# Editing a nanobody against dihydrofolate reductase

The starting design was a 117-residue nanobody aimed at a gammaproteobacterial dihydrofolate reductase, and the modelling could not settle on how it sat against the enzyme. All structures and binding effects here were computed, not measured.

Target: MSIALIYARSRNYCIGVDGDLPWRLPAEFAFFKQTTLGSAVIMGRKSYEDHNSELPDRLNIVVTRQPDYTPVPGVRVADSLVAALALARDQGKPVFVIGGVGLFREAMPLADTVFETIVEADIEGDTFVDAFDFSGWGSERVLQHDVDAKHRYAFTAYRHSRPTSHSSKSR

Starting nanobody: QVQLQESGGGLVQPGGSLRLSCAASGSSIRFYRMGWYRQAPGKQRELVAAISRSGSTRYADSVKGRFTISRDNAKNTVYLQMNSLKPEDTAVYYCTARKTYEMEEYWGQGTQVTVSS

Predicted starting complex, target first:
């Protein structure tokens, strides 16, 4: 079972303002959708409630310790990241952790891949992702998009792959 | 798909108050981030207020402290309470609905607010 993080951040690591994205970038949204389609998407309660909804064609899992939490129909609940990962495994789904900040931080040690979009902007916002250290990871640019009529900011999406002590043996 | 209908606009004197309502049909607003935009004659449409599914709010600087957005998911309705109205608040006000991970936005037809003595 693969475990990935996916996020888009500004140059100054902003990922949100007032419970919303700081931008509207159609090509970045399309990349997010294409990359996560058919997977399990795992999110914290605040992210689910503030700026994420049930994402179609994906197994949606909300992590919360609140008892009897009742999201919209079709959304699953787990009381921990470990429980959410077990649920995704039982359903045979690869995992994307899609936010928020606390869940990114908790999942980072477990992730084999990070999809990081860097939006070429400095944003005054209120929600920031950690500056994770990808030293020693394999990094690949998977999408680049310039400013155009529908995109106020340029962006570049990267796939960072964790080196493992065992991966060279099998392939 | 959600359909939105605004009401509660009208003529009001400076310093007065109005409450706008946005009735939704076709879908529950509990799935959406809701908002109010306005457009004055000859100006670009601007965000006035937004409210997330969890109730987090955002306001344009020009209306902070005077306007309050709220939602009632049970009535499938969003409100904009407008106090201390000024002539520069004169505009057509539009209700909007969107989801963070969808590019489509749904808009009402608008309601006119006129602030004049």
């Amino acid at each position: 079972m693969s475990i990935a993080l996916i996020y888009a951040r500004s140059r100054n690591y902003c990922i949100g303002v007032d419970g919303d994205l700081p931008w509207r970038l159609p090509a970045e949204f399309a990349f997010f959708k294409q990359t996560t389609l058919g997977s399990a998407v795992i999110m914290g309660r605040k992210s689910y409630e503030d700026h994420n909804s049930e994402l179609p064609d994906r197994l949606n899992i909300v992590v919360t310790r609140q008892p009897d939490y009742t999201p919209v129909p079709g959304v699953r609940v787990a009381d921990s990241l470990v429980a959410a990962l077990a649920l995704a495994r039982d359903q045979g789904k690869p995992v994307f952790v899609i936010g928020g900040v606390g869940l990114f931080r908790e999942a980072m040690p477990l992730a084999d891949t990070v999809f990081e979009t860097i939006v070429e902007a400095d944003i005054e916002g209120d929600t920031f992702v950690d500056a994770f250290d990808f030293s020693g990871w394999g990094s690949e640019r998977v999408l680049q998009h310039d400013v155009d009529a529908k995109h106020r900011y340029a962006f570049t999406a990267y796939r960072h792959s964790r080196p493992t002590s065992h991966s060279s043996k099998s392939r | 798909q959600v359909q939105l209908q605004e009401s509660g606009g009208g003529l009001v004197q400076p310093g007065g108050s109005l409450r706008l309502s946005c009735a939704a049909s076709g879908s529950s607003i509990r799935f959406y981030r809701m908002g109010w935009y306005r457009q004055a004659p000859g100006k670009q449409r601007e965000l006035v207020a937004a409210i997330s599914r969890s109730g987090s709010t955002r306001y344009a600087d020009s209306v902070k402290g005077r306007f309050t957005i709220s939602r009632d998911n049970a009535k499938n309705t969003v409100y904009l309470q407008m106090n201390s109205l000024k002539p520069e608040d004169t505009a057509v006000y539009y209700c909007t609905a969107r989801k963070t991970y969808e590019m489509e936005e749904y808009w009402g037809q608008g309601t006119q607010v006129t602030v004049s003595s």

Numbering runs sequentially along each chain, without an antibody scheme. Edits are always to the nanobody, and "the parent sequence" means the best design up to that point.

## Tyr101 to Ser

The mutant with Tyr101 to Ser, in CDR3, was predicted to bind about as tightly as the parent sequence. Neither could be placed reliably on the target, so the comparison said little about the value of the aromatic ring. Tyr101 stayed.

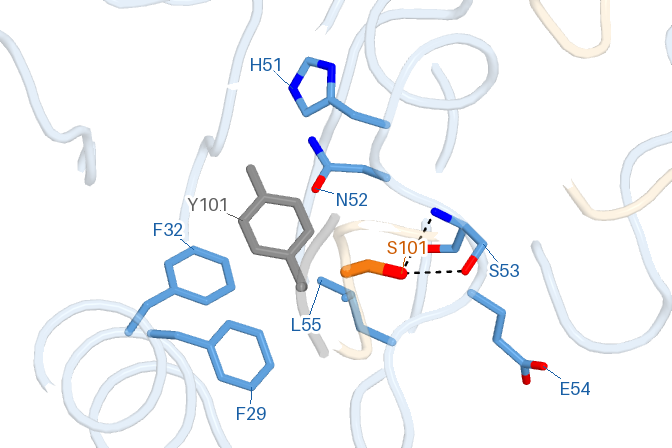
Tyr101 to Ser near target Phe29, Phe32 and His51, with the old side chain in gray, the new one in orange and target residues in blue. Each close-up shows one of several predicted models, with close polar atoms joined by dashes; the text follows the consensus of the predictions, so the two can differ.

## Ser56 to Arg and Thr100 to Ser

With Ser56 to Arg in CDR2 and Thr100 to Ser in CDR3, one would expect tighter binding than from the parent sequence. A defined pose appeared. Arg56 lay against target Asp18 and Gly19 and formed a salt bridge with Asp50, though it was close to the similarly charged Lys46. Ser100 hydrogen-bonded to target Asp20 and the backbone of His51. Neither edit could be credited alone, and both were carried forward.

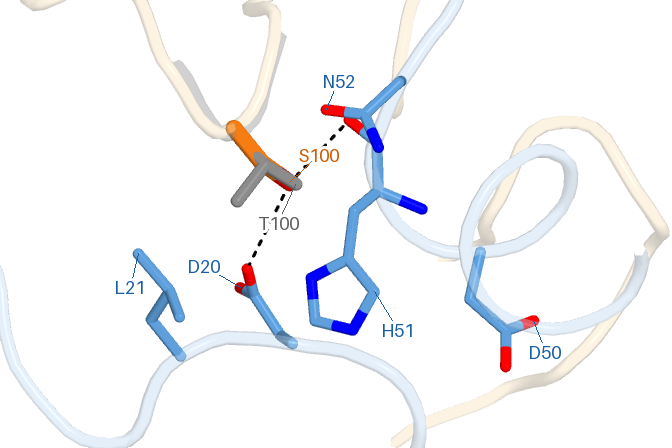
Thr100 to Ser, shown with target Asp20, Leu21, Asp50 and His51.

## Ser52 to Asn and Arg98 to Tyr

For Ser52 to Asn in CDR2 together with Arg98 to Tyr in CDR3, the predicted call was reduced binding. Ser52 had rested against target Asp50, while Arg98 had formed a salt bridge with Asp20 and lain beside Arg24. The mutant no longer had a dependable pose. Losing the charge pair was a plausible cause, but the larger residue at 52 could also have mattered. Both edits were dropped.

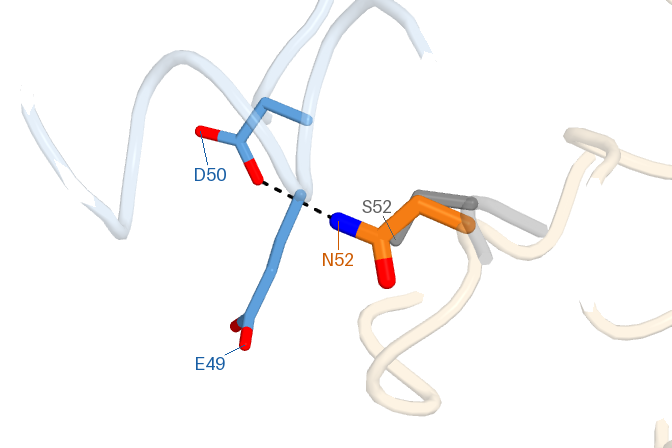
Ser52 to Asn, shown with target Glu49 and Asp50.

## Arg53 to Ala

Following Arg53 to Ala in CDR2, the modelled complex was far more stable. The arginine had touched target Tyr48 and Ser53 and hydrogen-bonded to the backbones of Tyr48 and Asn52. Alanine instead sat against Glu49, with its backbone hydrogen-bonded to Asp50.

Nearby, the nanobody's Phe31 gained contact with target Tyr48 and Glu49, and its Arg30 reached the backbone of Thr70, although a few other contacts were lost. The long arginine had probably occupied room that let CDR1 and CDR2 fit the target's helix better once vacated. This mutant became the parent sequence.

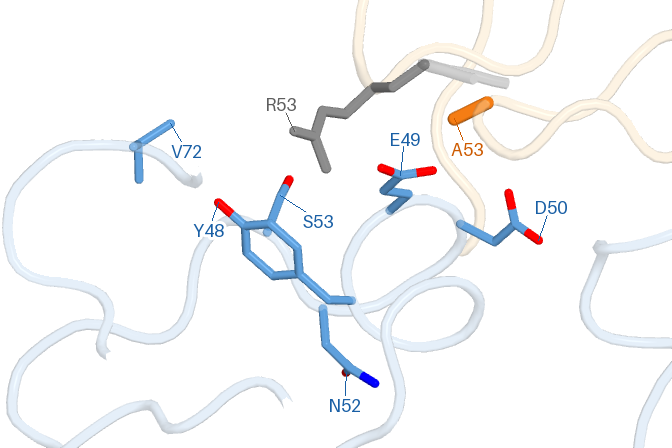
Arg53 to Ala, shown with target Tyr48, Glu49, Asp50 and Val72.

## Arg98 to Ser

The Arg98 to Ser mutant probably bound far worse, going by the prediction. Serine only grazed target Arg24 and lost the salt bridge to Asp20. The hydrogen bond from the nanobody's Arg33 to the target's Asp18 backbone went too. The salt bridge seemed to be worth more than any relief from moving a positive charge away from Arg24, and Arg98 was retained.

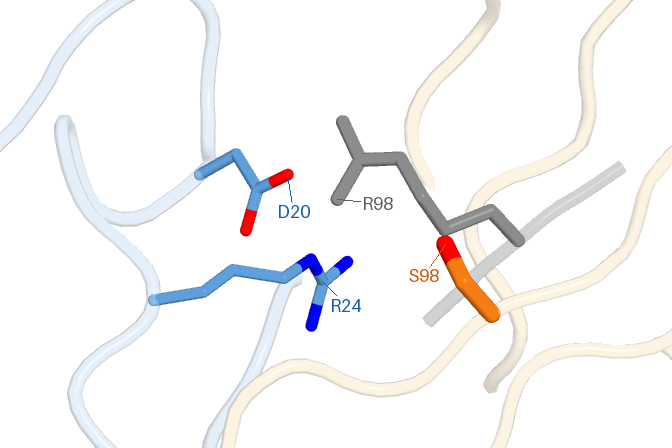
Arg98 to Ser, shown with target Asp20 and Arg24.

## Ser54 to Asn

The computed verdict on Ser54 to Asn, in CDR2, was a much looser complex than with the parent sequence. Serine had nestled against target Lys46 and hydrogen-bonded to Asp50 through both its backbone and its hydroxyl. Asparagine touched only Glu49, and the neighbouring Ala53 lost its own bond to Asp50. The bigger amide apparently could not fit this close-set turn, so serine stayed.

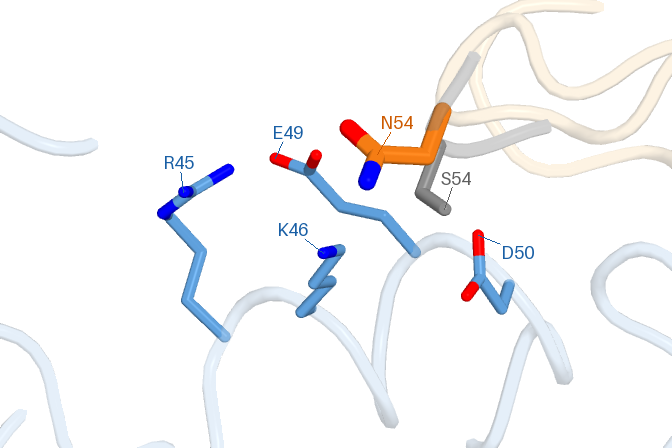
Ser54 to Asn, shown with target Lys46, Glu49 and Asp50.

## Arg58 to Lys and Ser100 to Ile

The mutant combining Arg58 to Lys in CDR2 with Ser100 to Ile was predicted to bind much less tightly than the parent sequence. Lysine still touched target Asp18 but lacked arginine's salt bridge. Isoleucine contacted target Asp20, Leu21 and His51, but had no hydroxyl to repeat serine's hydrogen bonds to His51 and the Asp50 backbone. Either loss could have been responsible, and neither edit was kept.

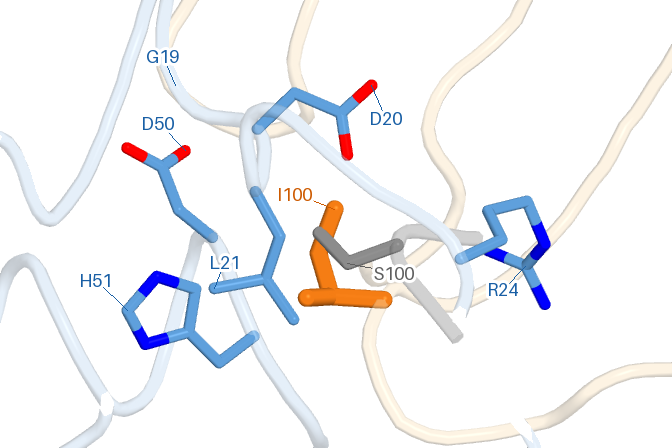
Ser100 to Ile, shown with target Asp20, Leu21, Asp50 and His51.

## Ser54 to Asn and Arg58 to Gly

One would expect Ser54 to Asn plus Arg58 to Gly to bind far more weakly than the parent sequence. This time Asn54 made one hydrogen bond to target Asp50, but the backbone bonds from positions 53 and 54 were again missing. Glycine gave up the salt bridge to target Asp18 and made no lasting contact. Since Asn54 had already fared badly alone, the cost of removing Arg58 remained unclear. The pair was discarded.

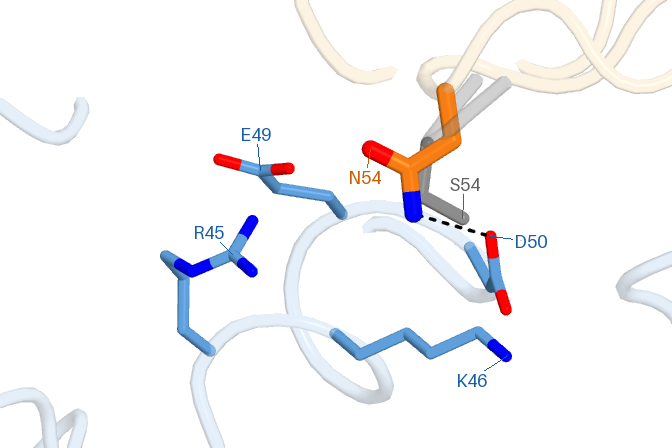
Ser54 to Asn in the double mutant, shown with target Lys46, Glu49 and Asp50.

## Arg33 to Leu

For Arg33 to Leu, in CDR1, the prediction was a large drop in binding. Arginine had formed a salt bridge with target Asp20 and a hydrogen bond to the backbone of Asp18. Leucine still touched Asp20 but could supply neither interaction, and the nanobody's Ala53 and Ser54 lost contacts as well. This acidic loop appeared to need a charged hydrogen-bond donor, and Arg33 stayed.

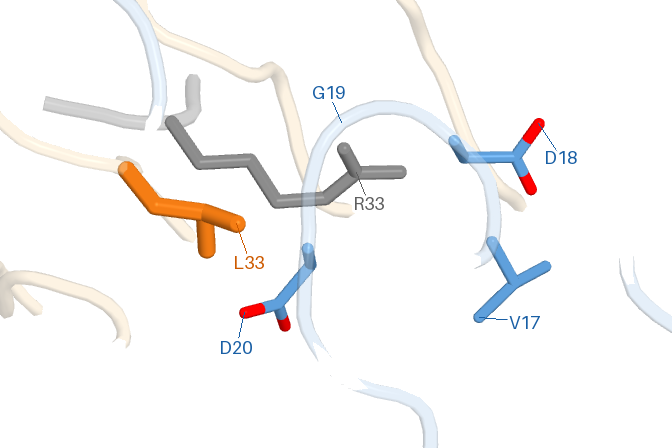
Arg33 to Leu, shown with target Asp18, Gly19 and Asp20.

## Ser54 to Glu

After Ser54 to Glu, the modelled complex was far less stable. Glutamate kept the contact with target Lys46, but it placed a negative charge beside Glu49 and Asp50. Positions 52, 53 and 54 of the nanobody all lost their hydrogen bonds to Asp50. As with asparagine, extra size probably disturbed the turn, here with charge repulsion on top. The edit was not kept.

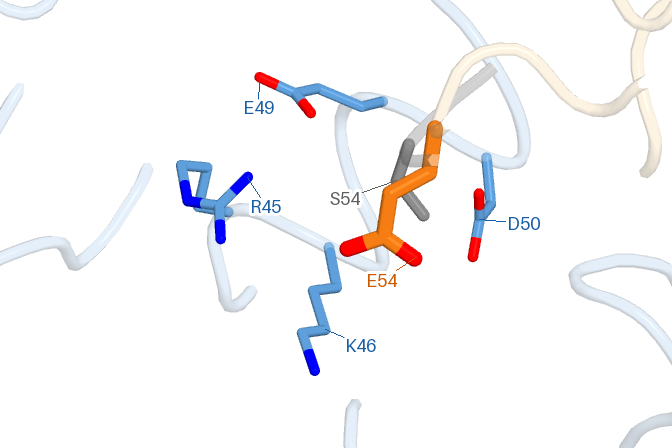
Ser54 to Glu, shown with target Lys46, Glu49 and Asp50.

## Ser100 to Asp

The Ser100 to Asp mutant was predicted to bind far worse. Aspartate gained a salt bridge with target Arg24 and kept a hydrogen bond to His51. However, it sat near the negative Asp20 and lost the bond to the Asp50 backbone, whose carbonyl a carboxylate cannot donate to. The new salt bridge evidently did not make up for these changes, so Ser100 remained.

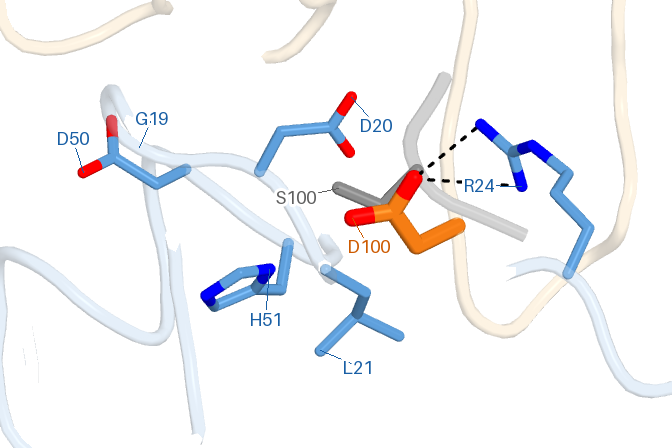
Ser100 to Asp, shown with target Asp20, Arg24, Asp50 and His51.

## Arg56 to Asn

With Arg56 to Asn, the computed complex came out tighter than with the parent sequence. By now the arginine had been lying against target Asp18 and Gly19 and pairing with Asp126. Asparagine kept the first two contacts and gave up the salt bridge, so the contacts did not explain the gain. A shorter side chain may have cost less to hold in place. This mutant became the parent sequence.

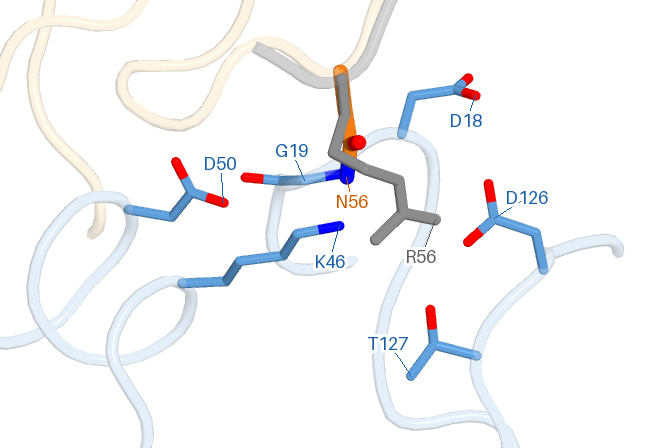
Arg56 to Asn, shown with target Asp18, Gly19 and Asp126.

## Arg33 to His and Ser100 to Val

Arg33 to His together with Ser100 to Val was predicted to bind much less tightly than the parent sequence. Histidine hydrogen-bonded to the backbone of target Gly19 in place of Asp18, and formed no salt bridge with Asp20. Valine touched target Leu21 and His51 and made a backbone hydrogen bond to Arg24, but lost serine's bonds to Asp50 and His51. Both changes echoed earlier losses, though their shares could not be separated. Neither was kept.

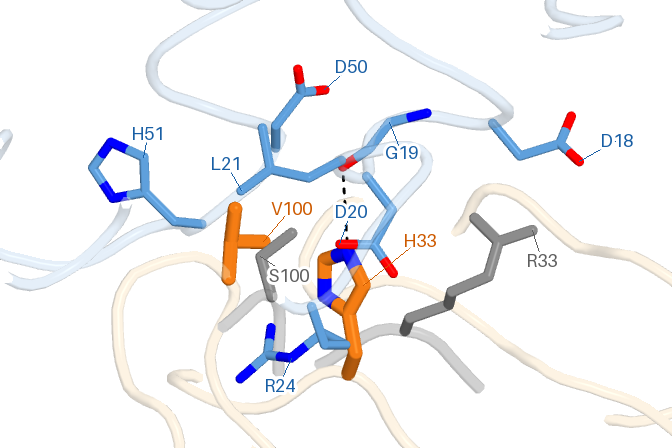
Arg33 to His and Ser100 to Val, shown with target Asp18, Gly19, Asp20, Asp50 and His51.

## Phe31 to Leu

One would expect Phe31 to Leu, in CDR1, to bind far more weakly than the parent sequence. The ring had spanned target Tyr48, Glu49, Ser53 and Val72, whereas leucine fell short of Val72. The salt bridge between the nanobody's Lys99 and target Glu54 also disappeared. Hydrophobic character alone seemed insufficient without the reach and flat face of the ring, and Phe31 stayed.

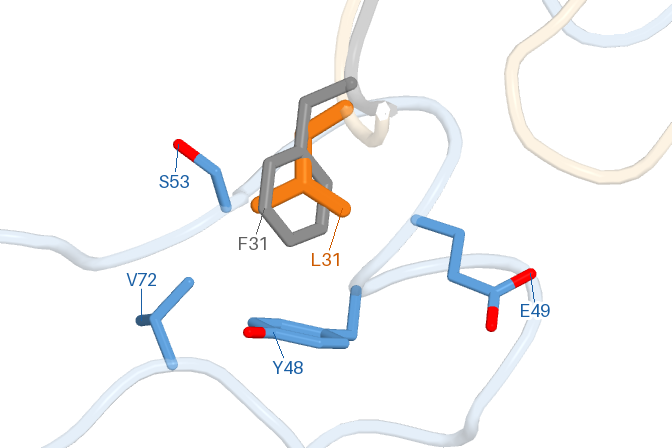
Phe31 to Leu, shown with target Tyr48, Glu49, Ser53 and Val72.

## Glu105 to Arg

The predicted call on Glu105 to Arg, in CDR3, was essentially no change in binding. Glutamate had formed a salt bridge with target Arg24, while arginine found no consistent partner. Meanwhile the nanobody's Tyr101 gained a hydrogen bond to target Glu54, and its Glu102 no longer sat near that like charge. The bridge was either of little value or offset by these shifts. The parent sequence was retained.

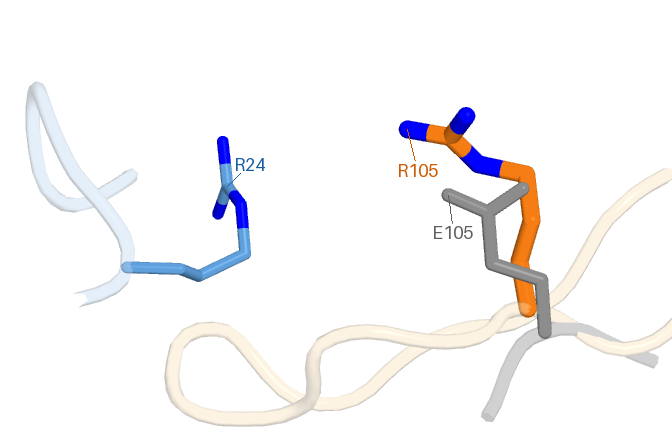
Glu105 to Arg, shown with target Arg24.

## Arg98 to Gln

Following Arg98 to Gln, the modelled complex was far less stable, and the nanobody could no longer be placed with confidence. Glutamine is fairly long and polar, but has no charge to reproduce arginine's salt bridge with target Asp20. Alongside the serine result, this suggested that the charge pair helped anchor the pose. Arg98 stayed.

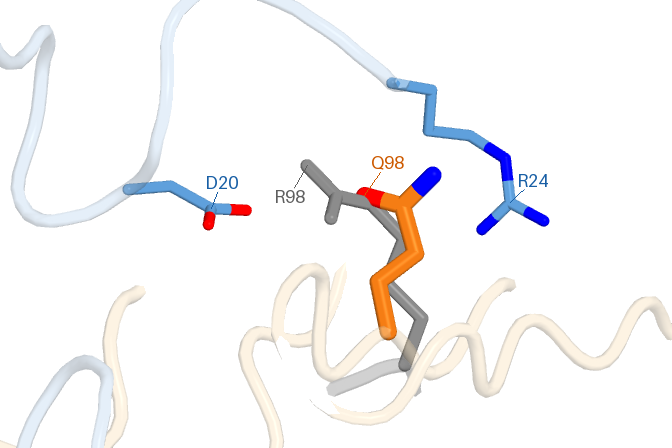
Arg98 to Gln, shown with target Asp20 and Arg24.

## The resulting design and what the target wants

The best design overall differed from the start by Arg53 to Ala, Ser56 to Asn (by way of Arg) and Thr100 to Ser. It had a confidently modelled interface and was predicted to bind far better than the starting nanobody.

Final nanobody: QVQLQESGGGLVQPGGSLRLSCAASGSSIRFYRMGWYRQAPGKQRELVAAISASGNTRYADSVKGRFTISRDNAKNTVYLQMNSLKPEDTAVYYCTARKSYEMEEYWGQGTQVTVSS

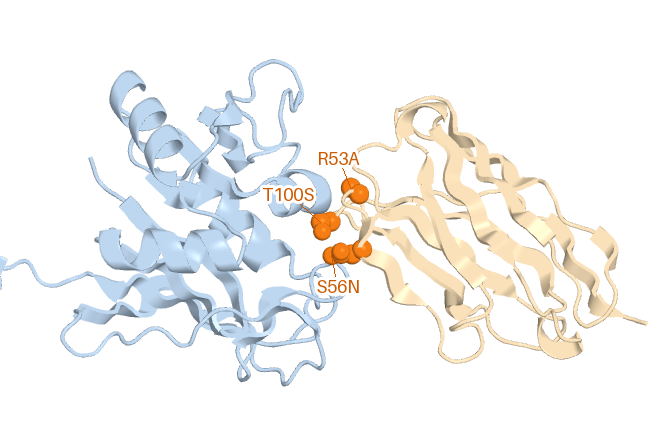
The final complex, with the target in pale blue, the nanobody in pale orange and the side chains that differ from the start as orange spheres.

At the target's Asp18 to Asp20 loop, the predictions favored arginine at nanobody positions 33 and 98, both paired with Asp20. Asparagine was preferred to arginine at 56. Arg58 also touched this loop, but was never edited alone.

Around target Asp50 and His51, they favored small residues. The nanobody's Ser52, Ala53 and Ser54 gathered hydrogen bonds around Asp50, while Ser100 bonded to its backbone and to His51. Next door, the Tyr48 and Val72 patch was best served by the aromatic Phe31. In the final model, Tyr101 also covered target Leu21, Phe29 and His51, and Lys99 paired with target Glu54, though neither was shown to be necessary.

The predictions argued against bulk at 53 or 54, acidic residues at 54 or 100, a smaller aliphatic residue at 31, and losing the charge at 33 or 98. Hydrophobic residues at 100 looked unpromising too, but were only tried in pairs. Salt bridges were not all alike: those from 56 and 105 could go without a predicted penalty, while the designs that ranked highest kept both bridges to target Asp20 and a close fit around Asp50.